Biochemist: What is the target, and how does the starting design sit on it?

The target is a UspA domain-containing protein from Acidihalobacter: MGLYQRILVPVDGSGPAGKSLAQALALAADQGAAIKLITVVDEAIGDYMGGELAWIDPQTLRDNLVSGARKVLDAALAEARAAGLSAESELIESPEGRVGRAILKAAEDWQADLLVIATHGRHGLARLLLGSTTETLLRKGSLPMLVVPSAAPPA

The starting design is a 92-residue minibinder: HPSIREEIIELIRQFMKLLDEVKDGDDFDEVADEFEELVKKFIKKADKDDDDDKDELEAILKFMLYIVKNSYDAETLKKLLKEVLKHLEKNQ

Co-folded model of the target and the binder:
């Protein structure tokens, strides 16, 4: 048994998340670890409903965002399974945009022993740190994190 | 001089064309980042303008910011921008 057995990997289709996914897949193969892939959909839709935006159908908006996230998640799952890994996935709908909290809750619920994330991206370290509650959970938690620096596009 | 509404319509059309050329996640990130920056500029411009449709255009621009931040691929963003464009053109 390797040092890590249950690796959680948020995916979002971005270049940075793709690099962190590739590294997580390589690590999981080396360790014989199971992988869980997650995508969190930020559903702060209520802030944009009614008034000047009454023409927007909230169900259609939600369905489009979820469909795009599902496509990204399914592609990542297929990649992990093509690499011969034990892999599962979860699409998480997060009302009120608490993406970092949703990621950490998913890790707890699945008993992940490693979280692999990019420095940037919709599910990267910068997004995780949006909110004092998320920072507090990270400071007090015992979940190791592997932060994969992206070759982020230069300005 | 085009109105802010006309400028937003042209912005959307330009970015929908760029989204058609997206090949991978790095390409999408670049287009989405550029779009986000321009939307932020239009939010500031609309906030200072006294046009009759100022409140509508500000709301639309903030919504565009939301969808660019929350669309996971070019296909999703383009589909949502097409709905915004349709609304803007219908109510010119």

Structural biologist: The structures and binding effects here are all computed, and none has been tested by experiment. The binder's third and fourth helices supply most of the interface, with Phe63, Tyr66 and Leu80 covering a hydrophobic patch that includes target Tyr48, Leu53, Ile56, Leu61 and Leu65. Between those helices, binder Tyr72 reaches target Asp12 and Val40. From the second helix, binder Phe28 meets target Arg122.

Biochemist: How is binding affected by glutamine in place of Tyr66, together with aspartate in place of Ile67?

Structural biologist: Negatively, and by a large predicted margin. In the third helix, Tyr66 hydrogen-bonds to the backbone of target Asp42 and lies against target Tyr48 and Leu65. Glutamine gives up Asp42 and Leu65, touches target Ile45 and hydrogen-bonds to Tyr48. Position 67 makes little contact either way, but aspartate brings a charge near hydrophobic surface. Either that charge or the missing ring could be responsible.

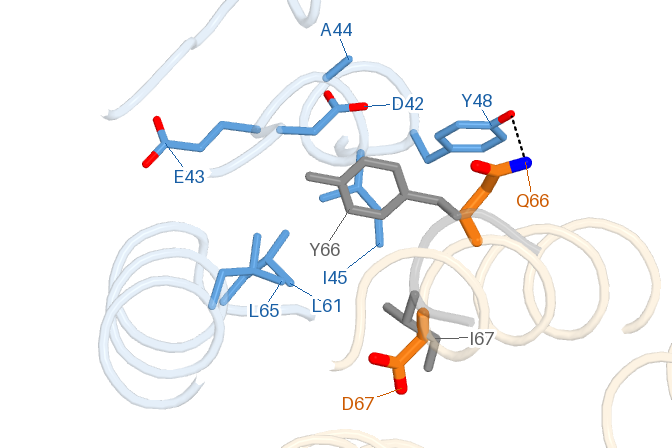
Glutamine in place of Tyr66 and aspartate in place of Ile67, with old side chains gray, new ones orange and target residues, including Asp42, Ile45, Tyr48 and Leu65, blue. Only one of the repeated predictions is pictured each time, with dashes for its possible hydrogen bonds; a bond that most other predictions lack is treated as absent in the text.

Biochemist: Is the mutant with tyrosine in place of Phe28 worse at binding than the running best, still the starting design?

Structural biologist: No, it is predicted to be equivalent. Both rings rest against target Arg122, and the added hydroxyl appears to contribute little.

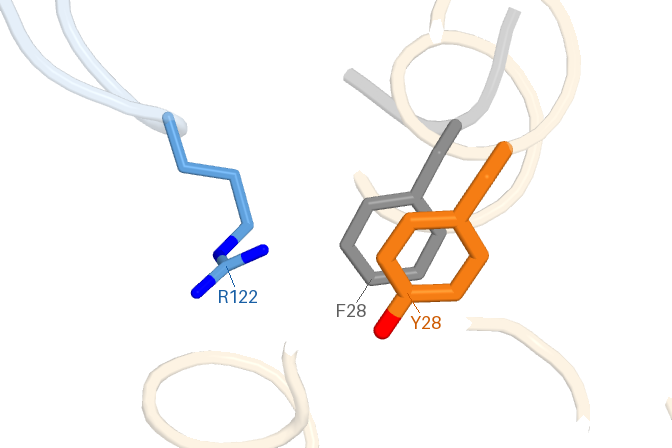
Tyrosine in place of Phe28, beside target Arg122.

Biochemist: Imagine a mutant differing from the running best only by alanine in place of Glu56. How would its affinity compare?

Structural biologist: Its modelled affinity is roughly unchanged. This third-helix position only grazes target Glu52 with either side chain, so there may be little repulsion to relieve.

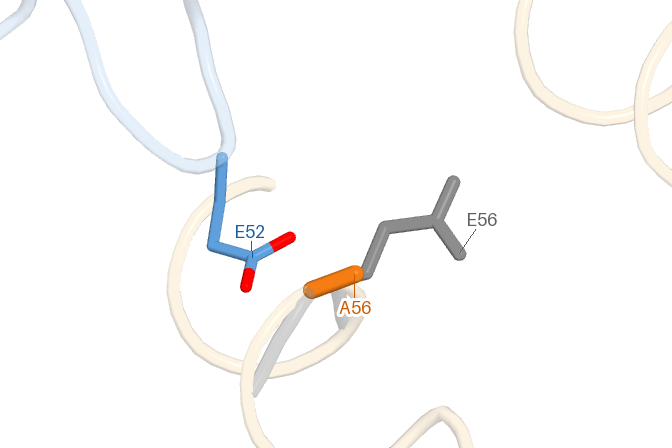
Alanine in place of Glu56, near target Glu52.

Biochemist: In short, what is the expected effect of proline in place of Asp26?

Structural biologist: Essentially none is expected. Proline sits against target Gly15, which aspartate hardly reaches. Proline is often tolerated near the start of a helix, as here in the second, but the closer fit brings no evident gain.

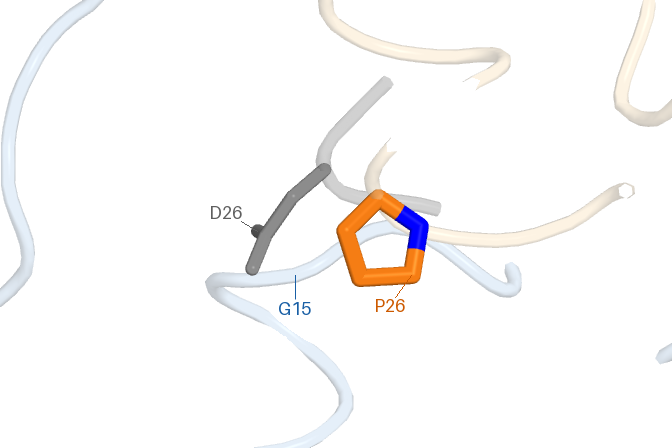
Proline in place of Asp26, beside target Gly15.

Biochemist: What does isoleucine in place of Glu75 do to binding?

Structural biologist: Very little, by prediction. Glu75, in the fourth helix, forms a salt bridge with target Lys71, whereas isoleucine finds no lasting partner. The bridge seems dispensable, perhaps because water competes for both charges.

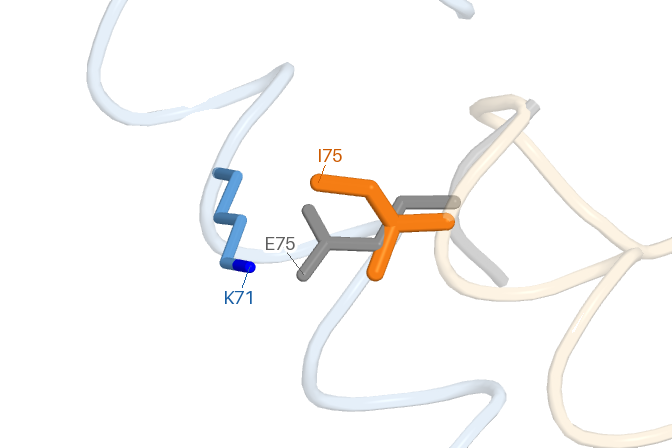
Isoleucine in place of Glu75, with target Lys71.

Biochemist: Does a mutant with tryptophan in place of Phe28 and aspartate in place of Ala59 bind worse than the running best?

Structural biologist: Yes, it is predicted to be worse. Tryptophan keeps the contact with target Arg122. Position 59, in the third helix, still touches target Glu52 and Leu53, but now presses a carboxylate against an acid and a hydrophobic side chain. Binder Glu56 also comes up against Glu52, and binder Phe63 loses target Tyr48. The aspartate is a plausible cause, though the bulkier ring cannot be excluded.

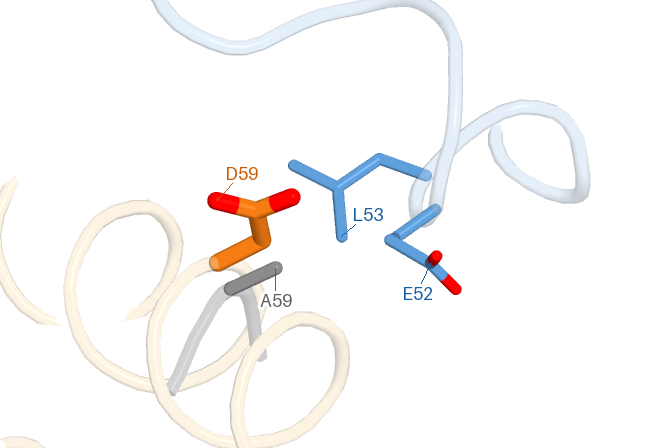
Aspartate in place of Ala59, beside target Glu52 and Leu53.

Biochemist: Suppose we have arginine in place of Glu56 and tyrosine in place of Val84. How does affinity compare?

Structural biologist: Predicted affinity is lower. Arginine gains a salt bridge with target Glu52, and tyrosine, in the fourth helix, meets target Trp55 as valine does. Meanwhile, binder Ala59 loses target Glu52, and binder Thr76 loses target Leu65. The larger side chains may disturb how the helices sit, but their effects cannot be separated.

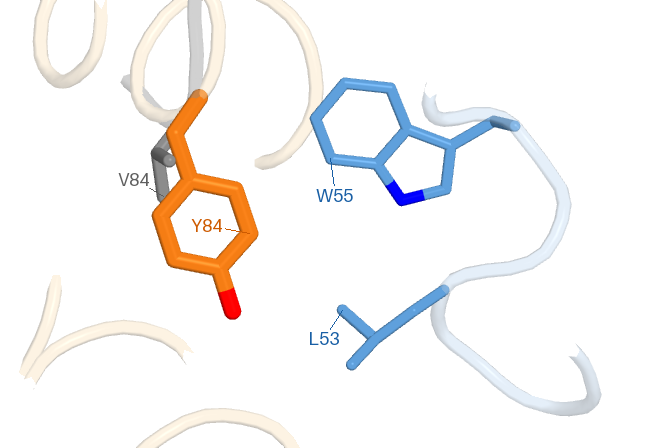
Tyrosine in place of Val84, with target Leu53 and Trp55.

Biochemist: What should I expect from leucine in place of Ile67 plus arginine in place of Glu83?

Structural biologist: No real effect on binding is expected. Both residues at 67 just brush target Leu61. At 83, in the fourth helix, glutamate skims target Trp55, and arginine skims both that and target Thr60. Binder Thr76 again loses target Leu65, so that loss need not be costly.

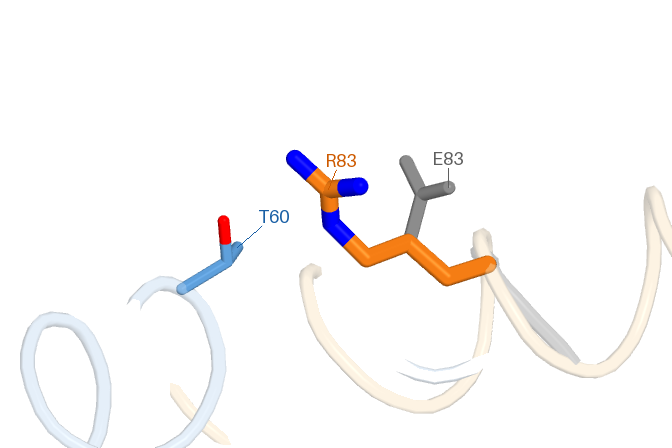
Arginine in place of Glu83, near target Thr60.

Biochemist: How does binding respond to lysine in place of His87?

Structural biologist: It hardly does, in the model. Lysine keeps this fourth-helix position against target Trp55 but lacks histidine's hydrogen bond to it. Binder Val84 also loses Trp55, while binder Tyr72 gains target His123. These changes may be minor or may offset one another.

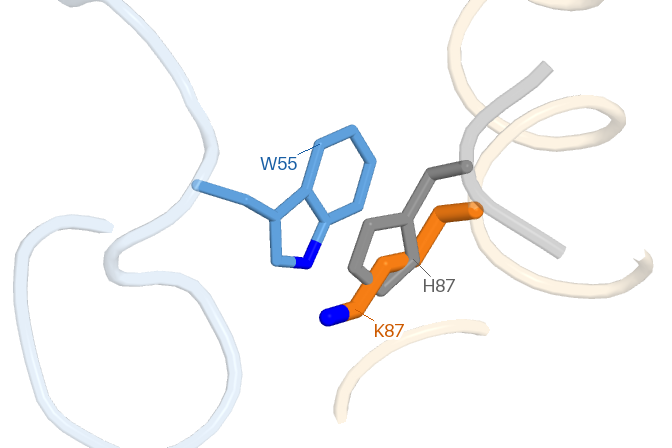
Lysine in place of His87, beside target Trp55.

Biochemist: Is binding worse with glutamate in place of Asp29?

Structural biologist: No, it is computed to be equivalent. Aspartate, in the second helix, touches target Ser14 and hydrogen-bonds to the backbone of target Gly15. The longer glutamate instead pairs with target Arg122, while binder Asp26 takes over the Gly15 bond. It looks like an even trade.

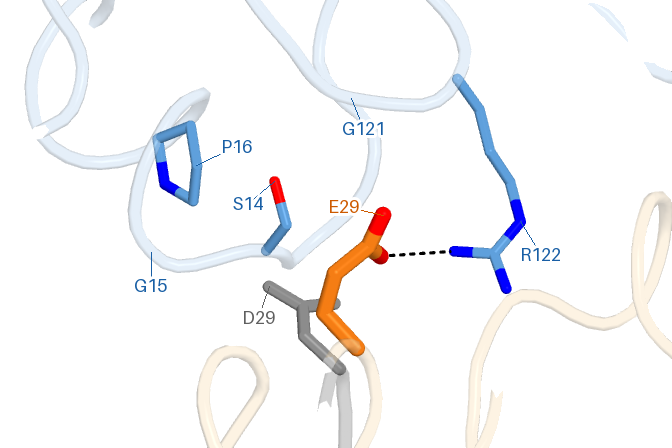
Glutamate in place of Asp29, with target Ser14, Gly15 and Arg122.

Biochemist: Picture serine in place of Gly25 as the only replacement. Where would affinity stand?

Structural biologist: At a comparable predicted level. This second-helix glycine is only just within reach of target Gly13 and Gly15, and serine only of Gly13. The starting design remains the running best.

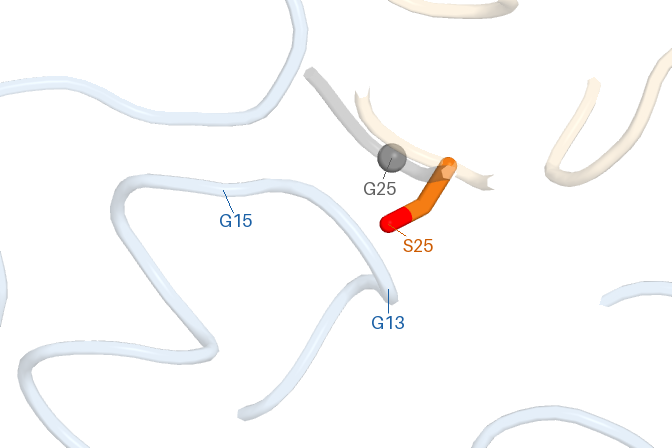
Serine in place of Gly25, near target Gly13 and Gly15.

Biochemist: Briefly, what is the expected effect of lysine in place of both Asp55 and Tyr72?

Structural biologist: They are expected to enhance binding, and this mutant becomes the running best. In the third helix, Asp55 lies close to the like charge of target Glu52, and lysine keeps the contact without that repulsion. In the loop, Lys72 gives up tyrosine's contacts with target Thr39, Gly68 and Val72. It keeps target Asp12, Ala69 and the hydrogen bond to the Val40 backbone, and its own backbone bonds to target Arg122. Each lysine neighbors an acid, which suggests better charge matching, but neither can be credited alone.

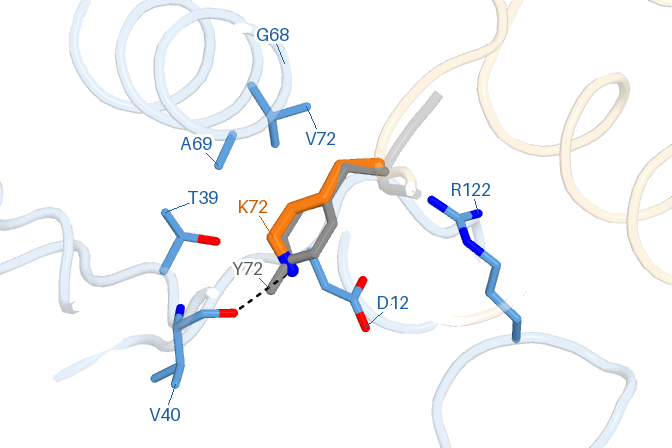
Lysine in place of Tyr72, with target Asp12, Val40, Ala69 and Arg122.

Biochemist: Building on that, how is binding affected by aspartate in place of Ser71 and tryptophan in place of Lys72?

Structural biologist: Very negatively, the prediction says. Tryptophan contacts target Asp12, Thr39, Arg122 and His123, but forfeits both hydrogen bonds and the positive charge. Aspartate lies against hydrophobic target Leu65, which serine scarcely touches. Elsewhere, binder Asp73 gains target Lys71, while binder Asp33 and Thr76 lose target His123 and Leu65, respectively. The loop probably matches its surroundings less well, through either replacement or both.

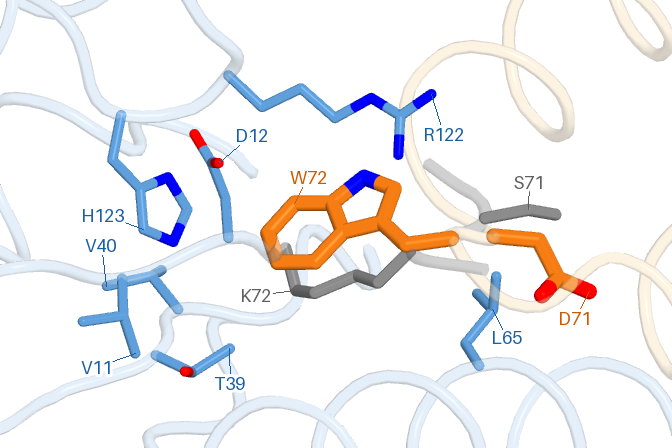
Aspartate in place of Ser71 and tryptophan in place of Lys72, with target Asp12, Val40, Leu65, Arg122 and His123.

Biochemist: Is the mutant with arginine in place of Asn70 a worse binder than the running best with its two new lysines?

Structural biologist: No, it is predicted to be better and is carried forward. At the end of the third helix, asparagine simply touches target Asp42. Arginine adds a salt bridge to that residue, a hydrogen bond to its backbone and contact with target Leu65. Its long, positively charged side chain seems to suit an acid beside a hydrophobic patch. That apparently outweighs binder Asp33, Phe63 and Tyr66 losing their respective links to target His123, Tyr48 and Leu65.

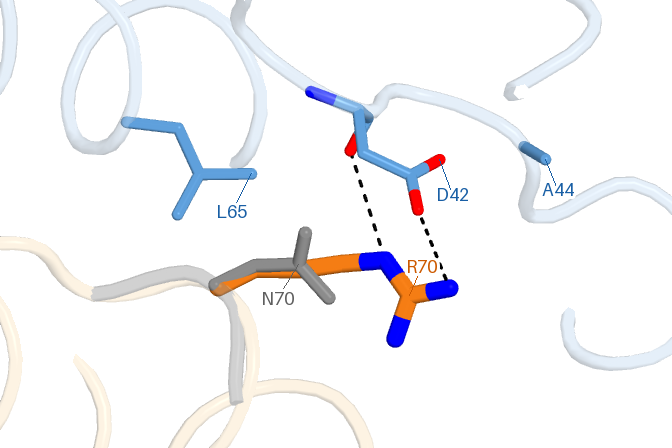
Arginine in place of Asn70, with target Asp42, Ala44 and Leu65.

Biochemist: Imagine this running best with alanine in place of Glu34. How would affinity compare?

Structural biologist: It is predicted to be about the same, so the replacement is not kept. Neither residue at this second-helix position makes sustained contact with the target.

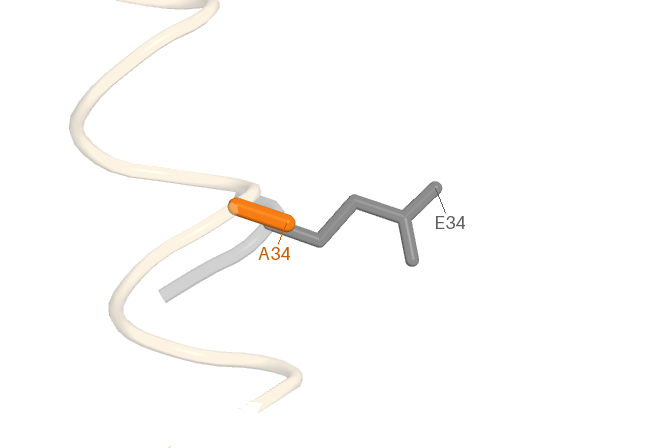
Alanine in place of Glu34, with no target residue close enough to show.

Biochemist: Which design is best overall?

Structural biologist: The one with lysine in place of Asp55 and Tyr72, and arginine in place of Asn70. It is predicted to bind far better than the start, with a confidently modelled interface.

Its sequence is: HPSIREEIIELIRQFMKLLDEVKDGDDFDEVADEFEELVKKFIKKADKDDDDDKKELEAILKFMLYIVKRSKDAETLKKLLKEVLKHLEKNQ

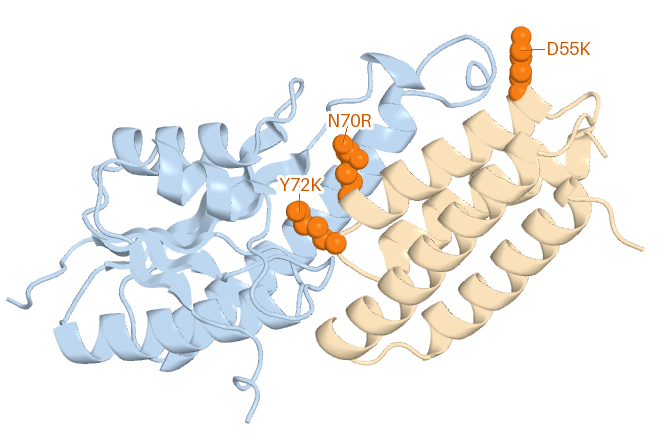
The final complex, with the target pale blue, the binder pale orange and side chains that differ from the start as orange spheres.

Biochemist: So what does this target want from a binder?

Structural biologist: The predictions favor a hydrophobic center bordered by positive charges facing the target's acids. Binder Arg70 against target Asp42 is the clearest case. Binder Lys55 and Lys72, near target Glu52 and Asp12, are supported only as a pair.

The best model keeps a small Ala59, aromatic Phe63 and Tyr66, and aliphatic Leu80 and Val84 on the binder's central face, though no mutant isolates their contributions. At the edges, binder position 28 accepts phenylalanine or tyrosine, and the single replacements at 25, 26, 29, 34, 56, 75 and 87 matter little.

The predictions disfavor combinations that put aspartate near hydrophobic target surface, at binder positions 59, 67 or 71. They also suggest caution about removing the ring at 66, putting tryptophan at 72, or enlarging 56 and 84 together, where even a new salt bridge does not prevent weaker predicted binding.